The starting design is a 66-residue helical minibinder that lays its second and third helices against a hemerythrin from Arcobacteraceae.

Target sequence: MLINKELLPLVDMDFMNETHFEDVDLINELHQSIVTYEKDSSNENFEILKLQYKNWQNHTINHFKTEEDEMQKKGFFAYPFHKGEHDSNLYEIDTVWKNFEAKKDINELKNYIEKDLVDWLTNHILSMDTVTARFFKTGMSPCGMH

Starting design: QSLLERFRELLEKFRKYAKNPRHEQIVEFMEDFLEDFENGDPSDEEEYEAEIKALERMFDEIIKED

Backbone model:
């Protein structure tokens, strides 16, 4: 198991923690598909890996959209910065798959998931998600609503 | 320099910079954060440090926009 949910940093909003746990479940399943493909590079295992990657990618898109919608609704002062981190990550997720689909370099994909993605997720939760969740909990008004 | 002193300096810099309602909202958020940090559990310090670094980045970007 690549990521232990019990060690995942929590933020002050339940809906964010719930989607983070769902992300971790999908990342762990994807990682298992990577390990399986590394051992046996059959067409069947490739299609399983592709399905798991696309499922995780689509969940991530929806996860980020839910957070971004709430940030806009509440007038979060750092919405552009948080969305920027989301957009950069989505671009990388898509690029990594396209490169793997073209080259079939399982070691590059495995390193991305095991190190680059895990590092990104941990840092994003501890910094941007934590600040954002704190803002959501305060109930601050958007600029100009007073 | 302690983490608390670092944050107080950041807050003071942003107070001096603040010039519109959006900036005043950020100041208010940072003041609420400071109160929580001062009263918080020392075991949460790593989380507070991550938030402070994020706020420092936001401040740097806000200045660049102007």
């Amino acid at each position: 198991m690549l990521i232990n949910k019990e060690l995942l940093p929590l933020v002050d909003m339940d809906f964010m923690n719930e989607t983070h746990f769902e992300d971790v479940d999908l990342i762990n399943e994807l990682h298992q598909s990577i390990v399986t493909y590394e051992k046996d590079s059959s067409n069947e295992n490739f299609e399983i890996l592709k399905l798991q990657y696309k499922n995780w990618q689509n969940h991530t898109i929806n996860h980020f959209k839910t957070e971004e919608d709430e940030m806009q609704k509440k007038g979060f002062f750092a919405y552009p910065f948080h969305k920027g981190e989301h957009d950069s990550n989505l671009y990388e997720i898509d690029t990594v798959w396209k490169n793997f689909e073209a080259k079939k370099d399982i070691n590059e994909l495995k390193n991305y998931i095991e190190k680059d993605l895990v590092d990104w997720l941990t840092n994003h939760i501890l910094s941007m998600d934590t600040v954002t969740a704190r803002f959501f909990k305060t109930g601050m008004s958007p600029c100009g609503m007073h | 320099q302690s983490l608390l002193e670092r944050f107080r300096e950041l807050l003071e810099k942003f107070r001096k910079y603040a010039k519109n309602p959006r900036h005043e909202q950020i100041v208010e958020f940072m003041e609420d954060f400071l109160e929580d940090f001062e009263n918080g559990d020392p075991s949460d310090e790593e989380e507070y440090e991550a938030e402070i670094k994020a706020l420092e980045r936001m401040f740097d970007e806000i200045i660049k926009e102007d």

The binder covers a largely hydrophobic patch that includes the target's Phe77, Phe81, Val131, Phe135 and Met140, and forms salt bridges to the target's Arg134 and Glu85. Every structure here, and every verdict on binding, comes from computation rather than measurement. Each step modifies the baseline, meaning the best design so far, and all substitutions are in the binder.

## Step 1: Phe29→Trp

Phe29, on helix 2, rests against the target's Phe77, Val131, Arg134, Phe135 and Met140. With Trp installed, the design is predicted to be a far inferior binder. No reliable pose emerges, perhaps because the larger indole cannot fit where the phenyl ring sits.

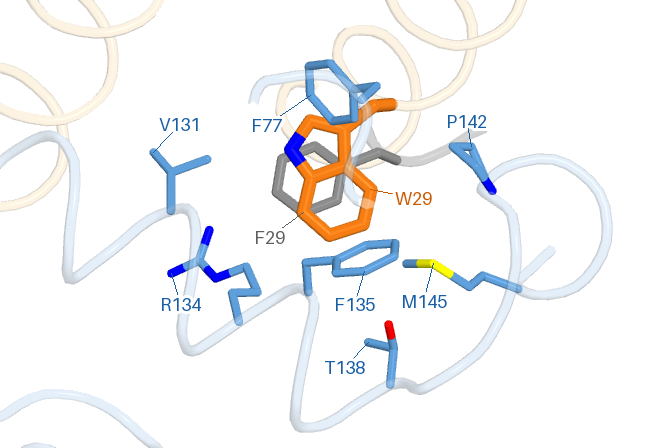
Phe29→Trp near the target's Phe77, Val131, Arg134 and Phe135, with the old side chain gray, the new one orange and target residues blue. Only one of the repeated predictions is pictured each time, with dashes for its possible hydrogen bonds; the text counts only contacts that most of the models share.

## Step 2: Glu28→Lys, Phe33→Arg, Ile62→Gln

On helix 2, Glu28 contacts the target's Met140 and Phe33 its Arg134, while Ile62 on helix 3 grazes its Phe81. The trio appears highly detrimental to predicted binding. The model cannot place this variant with confidence. Added positive charge near the target's Arg134 is a plausible cause, though no substitution is isolated.

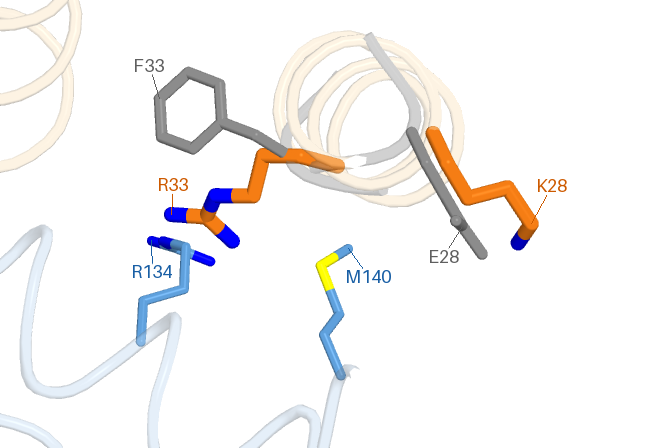
Phe33→Arg and Glu28→Lys with the target's Arg134 and Met140.

## Step 3: Gln25→Met, Leu55→Ile, Glu61→Tyr

Gln25 on helix 2 skims the target loop around Met140. On helix 3, Leu55 brushes the target's Phe77 and Val131, and Glu61 lies against its Phe81. The forecast flags a possible no-op for affinity. Met25 now packs against the target's Phe135 and Met140 through Pro142, Ile55 against Val131, and Tyr61 against Pro80 and Phe81. The extra contact brings no clear benefit, so the baseline stays.

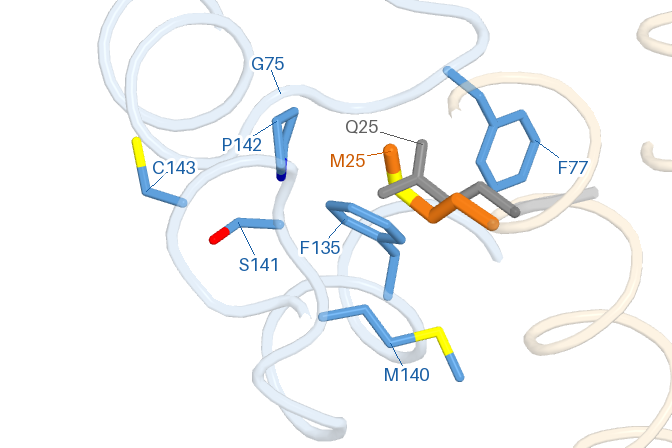
Gln25→Met with the target's Phe135, Met140, Ser141 and Pro142.

## Step 4: Met58→Val

Met58 reaches from helix 3 to the target's Phe77, Ala78, Phe81, Met128 and Val131. Judged against the baseline, Val confers improved predicted binding and is carried forward. It keeps Phe77, Ala78 and Phe81 but lets go of the other two, so contacts alone do not explain the gain. A compact, branched side chain may settle here more easily than flexible methionine.

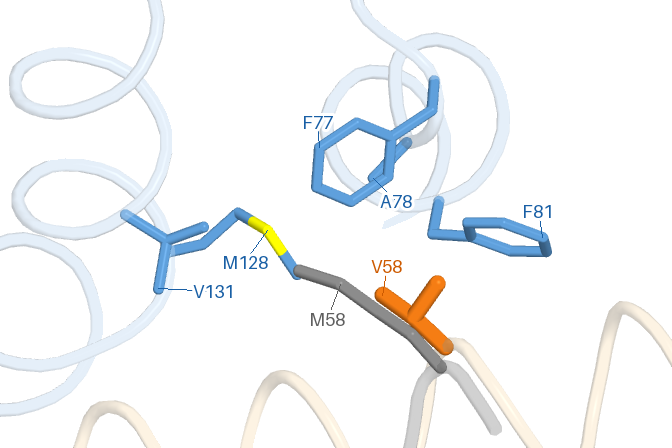
Met58→Val with the target's Phe77, Ala78, Phe81, Met128 and Val131.

## Step 5: Glu51→Asp

Glu51, on helix 3, lies across the target's Thr130 and Val131 and forms a salt bridge with its Arg134. Our model suggests that Asp hinders recognition of the target. The bridge survives, but the Thr130 contact goes. The binder's Asp36 also loses its own bridge to Arg134, and Phe29 slips off Val131 and Arg134. The shorter acid probably pairs with the arginine at its neighbors' expense.

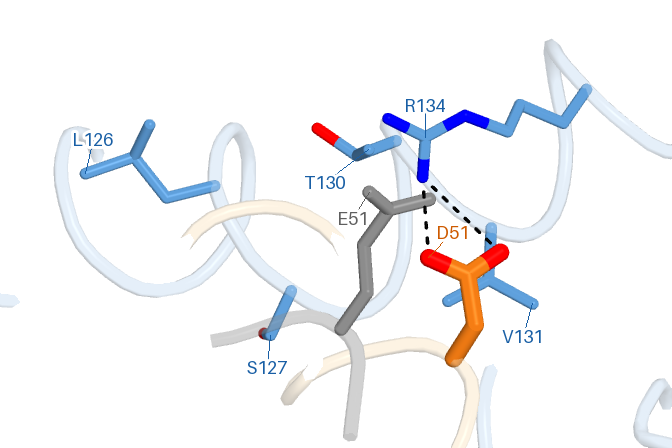
Glu51→Asp with the target's Thr130, Val131 and Arg134.

## Step 6: Ile26→Phe

Ile26, on helix 2, leans on the target's Phe77. With Phe installed, the design is expected to be a superior binder, and it becomes the baseline. The partner is still Phe77, but now the binder's Arg22 packs there too, Gln25 hydrogen-bonds to that residue's backbone, and Leu55 meets the target's Val131. Ring-to-ring packing may seat the whole region more snugly.

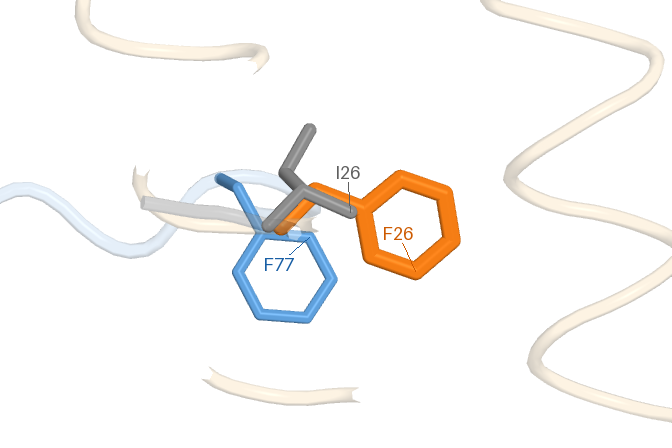
Ile26→Phe with the target's Phe77.

## Step 7: Phe29→His, Phe33→Met, Leu55→Tyr

Phe29 occupies the middle of the target's hydrophobic patch, Phe33 lies along its Arg134, and Leu55 touches its Val131. In the model, the combination appears severely detrimental to binding. No trustworthy pose is found. Polar histidine may be a poor stand-in for phenylalanine, but the other two substitutions could contribute.

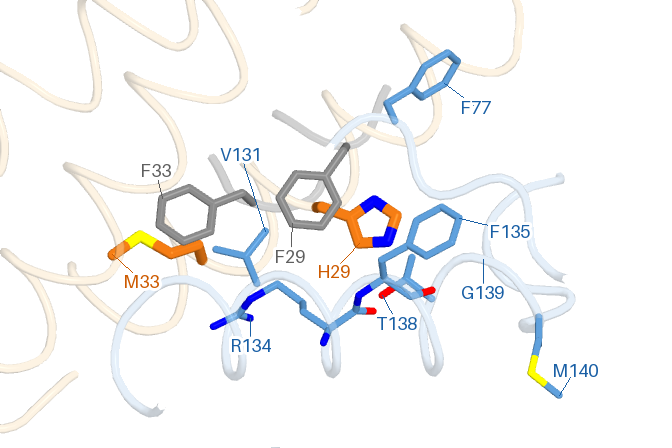
Phe29→His and Phe33→Met with the target's Phe77, Val131, Arg134 and Phe135.

## Step 8: Glu28→Phe, Phe29→Gln, Tyr48→Ile

Glu28 sits against the target's Met140, next to Phe29 in the patch, while Tyr48 on helix 3 only just reaches the target's Arg134. The prediction flags a possible large loss of affinity. How this variant would dock is uncertain. An amide among nonpolar target residues is a likely problem, although the three effects cannot be separated.

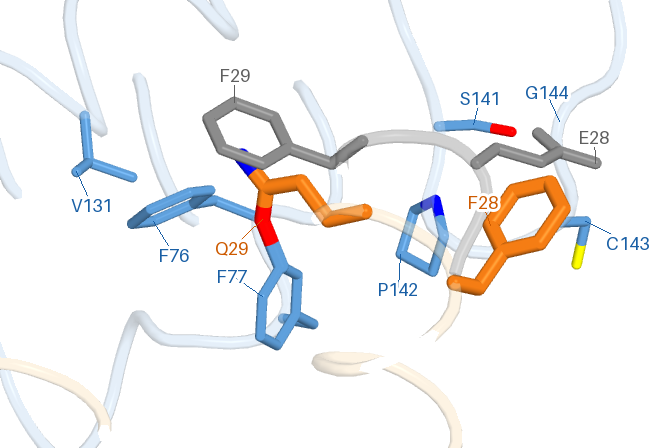
Phe29→Gln and Glu28→Phe with the target's Phe77, Val131, Ser141 and Pro142.

## Step 9: Glu51→Gln

This substitution keeps the length of Glu51 but removes the charge that pairs with the target's Arg134. Compared with the baseline, it confers diminished predicted binding. Gln51 still packs against the target's Thr130 and Val131, but its salt bridge is gone, and a new one from the binder's Asp32 to Arg134 does not make up the difference. Taken with the Asp result, this suggests that both charge and reach matter.

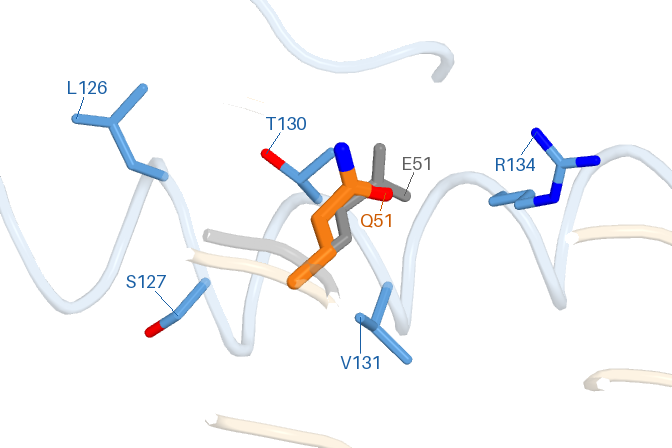
Glu51→Gln with the target's Thr130, Val131 and Arg134.

## Step 10: Phe33→Glu

The ring of Phe33 packs against the target's Arg134. Our model suggests that Glu greatly hinders recognition, even though it forms a salt bridge with that arginine. The binder's Arg22 loses its hydrogen bond to the target's Phe77, Gln25 leaves Phe135, and Phe29 leaves Val131. The ring probably helps position helix 2, and another acid may add little when Asp36 and Glu51 are already nearby.

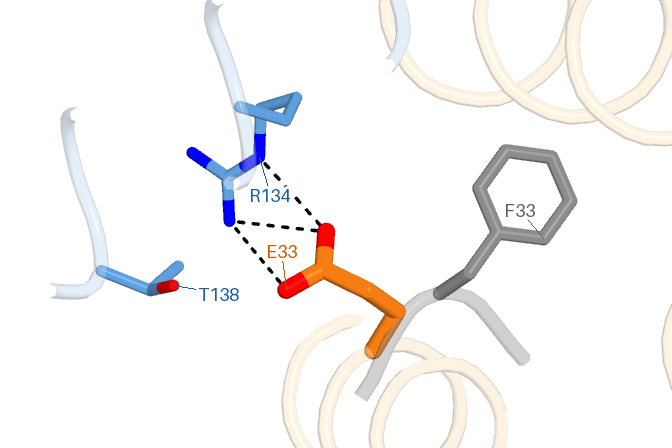
Phe33→Glu with the target's Arg134 and Thr138.

## Step 11: Ala50→Ile, Glu61→His

Along helix 3, Ala50 touches the target's Leu126 and Glu61 its Phe81. With both substitutions installed, the design is predicted to be a superior binder, so both stay. Ile50 spans the target's Leu126 and Ser127, and His61 covers Pro80 and Phe81. The binder's Arg57 and Val58 also gain contacts, while Ile62 loses one. Fuller packing along the helix may be the reason, but neither substitution can be credited alone.

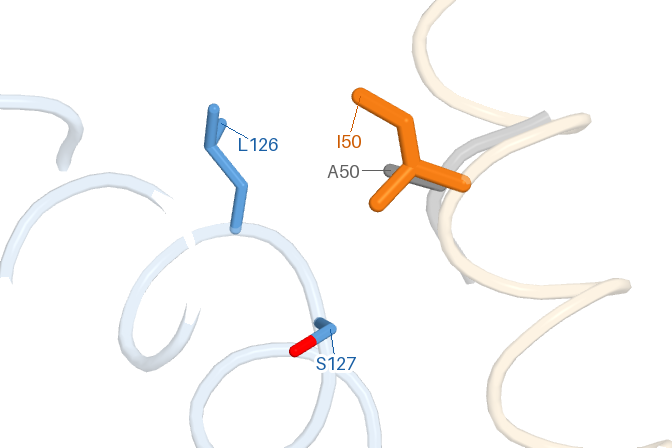
Ala50→Ile with the target's Leu126 and Ser127.

## Step 12: Gln25→Arg

By now Gln25 hydrogen-bonds to the backbone of the target's Gly75, Phe77 and Ser141, and packs against Phe77 and Phe135. Arg appears inconsequential for predicted binding. It keeps only the Gly75 hydrogen bond and packs against Gly75 and Met140, while the binder's Leu55 picks up the target's Phe77. The trade looks about even, and the baseline keeps Gln.

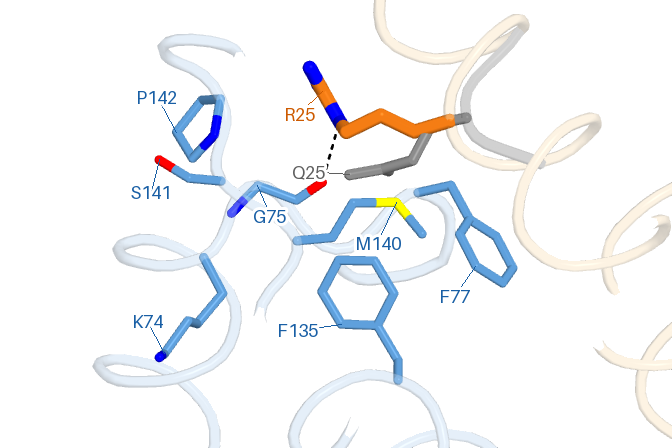
Gln25→Arg with the target's Gly75, Phe77, Phe135 and Met140.

## Step 13: Glu51→Lys

Here the charge on Glu51, partner to the target's Arg134, is reversed. The model flags a possible steep drop in affinity and offers no dependable pose. Replacing attraction with repulsion would explain why Lys fares worse than either Asp or Gln.

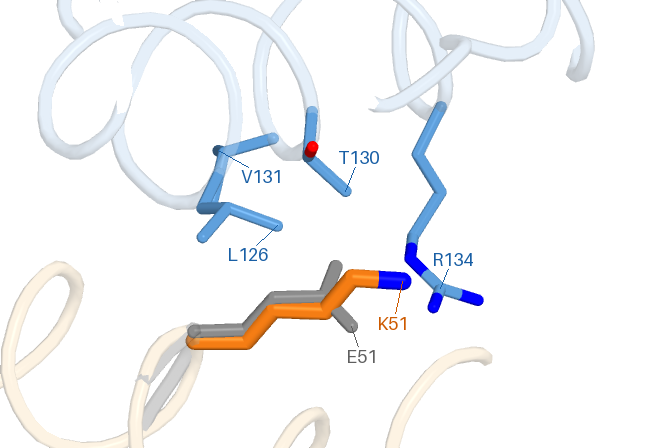
Glu51→Lys with the target's Thr130, Val131 and Arg134.

## Step 14: Gln25→Tyr, Glu51→Asp, Ala54→Leu

Gln25 bonds to the target's loop backbone, Glu51 pairs with its Arg134, and Ala54 on helix 3 touches its Ser127. Judged against the baseline, the set confers sharply diminished predicted binding. The complex cannot be modelled convincingly. Asp51 was already unfavorable alone, and the two bulkier side chains may add crowding.

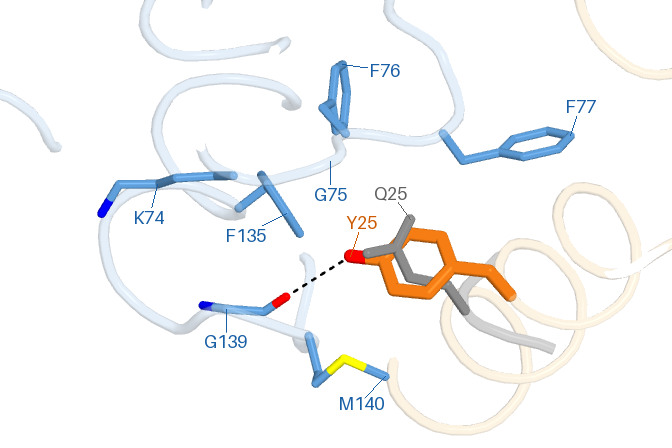
Gln25→Tyr with the target's Gly75, Phe77, Phe135 and Met140.

## Step 15: Phe29→Arg, Ala54→Gly

Phe29 nestles among the target's Phe77, Val131 and Phe135, and Ala54 offers a methyl group to its Ser127. Our model suggests that the pair badly hinders recognition, leaving the binding mode unresolved. Arginine would bring charge into a nonpolar site beside the target's Arg134, and glycine tends to loosen helices. Either or both could be responsible.

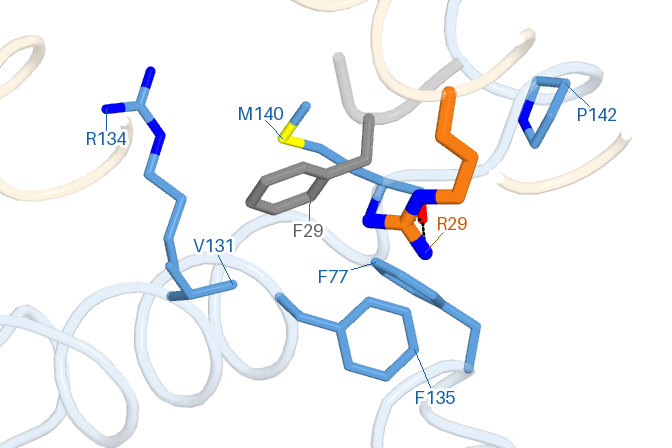
Phe29→Arg with the target's Phe77, Val131, Arg134 and Phe135.

## Step 16: Gln25→Gly, Phe26→Tyr, Tyr48→Lys

Gln25 and Phe26 both engage the target's Phe77, while Tyr48 makes glancing contact with its Arg134. With these substitutions installed, the design is expected to be a much inferior binder. Its placement is unclear. Glycine removes the side-chain hydrogen bonds, tyrosine adds a hydroxyl beside Phe77, and lysine puts positive charge near Arg134, so the cause remains open.

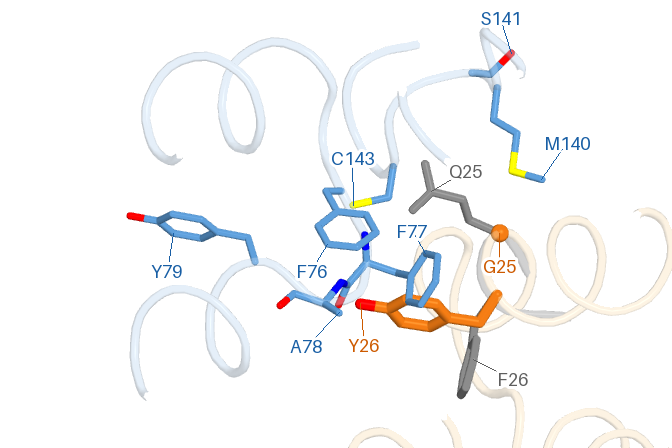
Gln25→Gly and Phe26→Tyr with the target's Phe76, Phe77, Ala78 and Met140.

## Step 17: Phe7→Met, Gln25→Arg, Ala54→Thr

Phe7, on helix 1, has no lasting contact with the target. Gln25 bonds to the target's loop backbone, and Ala54 touches its Ser127. The combination appears beneficial to predicted binding, and all three enter the baseline.

Thr54 reaches the target's Ser127, Met128 and Val131. Arg25 hydrogen-bonds to the backbone of Gly75 and packs against it, Met140 and Pro142, while Met7 stays off the interface. Since Arg25 alone made little difference, the wider packing of Thr54 is an appealing explanation, but an indirect effect of Met7 or of the combination remains possible.

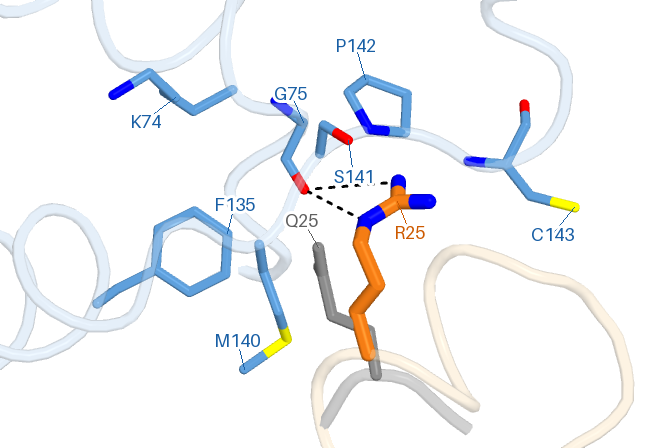
Gln25→Arg with the target's Gly75, Phe135, Met140 and Pro142.

## Step 18: Val58→Ile

Val58 sits against the target's Phe77, Ala78 and Phe81. The forecast flags Ile as a possible no-op for affinity. The extra carbon reaches the target's Met128, but the binder's Leu55 loses contact with Phe77. Either branched side chain seems to suit the site, and Val stays.

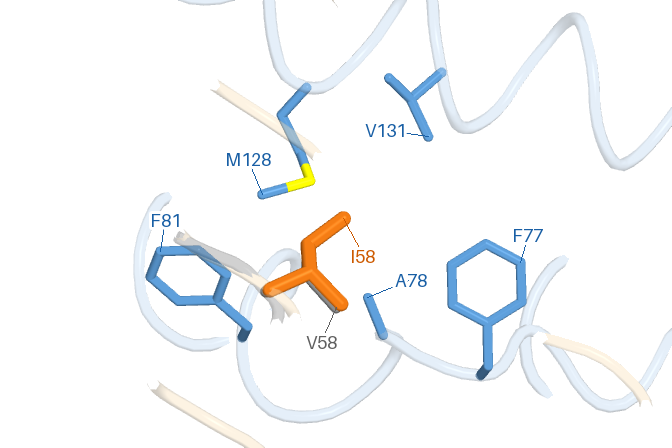
Val58→Ile with the target's Phe77, Ala78, Phe81 and Met128.

## What the target wants

The best design is the one from step 17, carrying Phe7→Met, Gln25→Arg, Ile26→Phe, Ala50→Ile, Ala54→Thr, Met58→Val and Glu61→His. It is predicted to bind far better than the starting design, with a confidently modelled interface.

Final design: QSLLERMRELLEKFRKYAKNPRHERFVEFMEDFLEDFENGDPSDEEEYEIEIKTLERVFDHIIKED

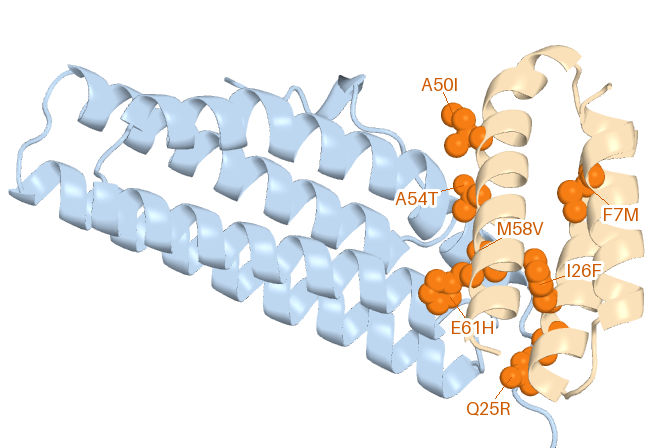
The final complex, with the target pale blue, the binder pale orange and side chains that differ from the start as orange spheres.

On the binder's helix 2, the predictions favor three phenylalanines: Phe26 against the target's Phe77, Phe29 in the hydrophobic patch, and Phe33 along the target's Arg134. Every variant that replaces Phe29 fares far worse, though only Trp is tested alone. Position 25 is more flexible, with Gln or Arg able to hydrogen-bond to the target's loop backbone.

On helix 3, they favor glutamate at 51, with the charge and length to pair with the target's Arg134 alongside the binder's Asp36. Position 58 suits a branched hydrophobic residue, Val or Ile. Ile50, Thr54 and His61 broaden the packing, though their support comes only from combined substitutions.

The predictions argue against enlarging Phe29, swapping the ring of Phe33 for an acid, and shortening, neutralizing or reversing Glu51. A well-fitted hydrophobic center and an undisturbed arrangement around the target's Arg134 appear to matter more than simply adding contacts.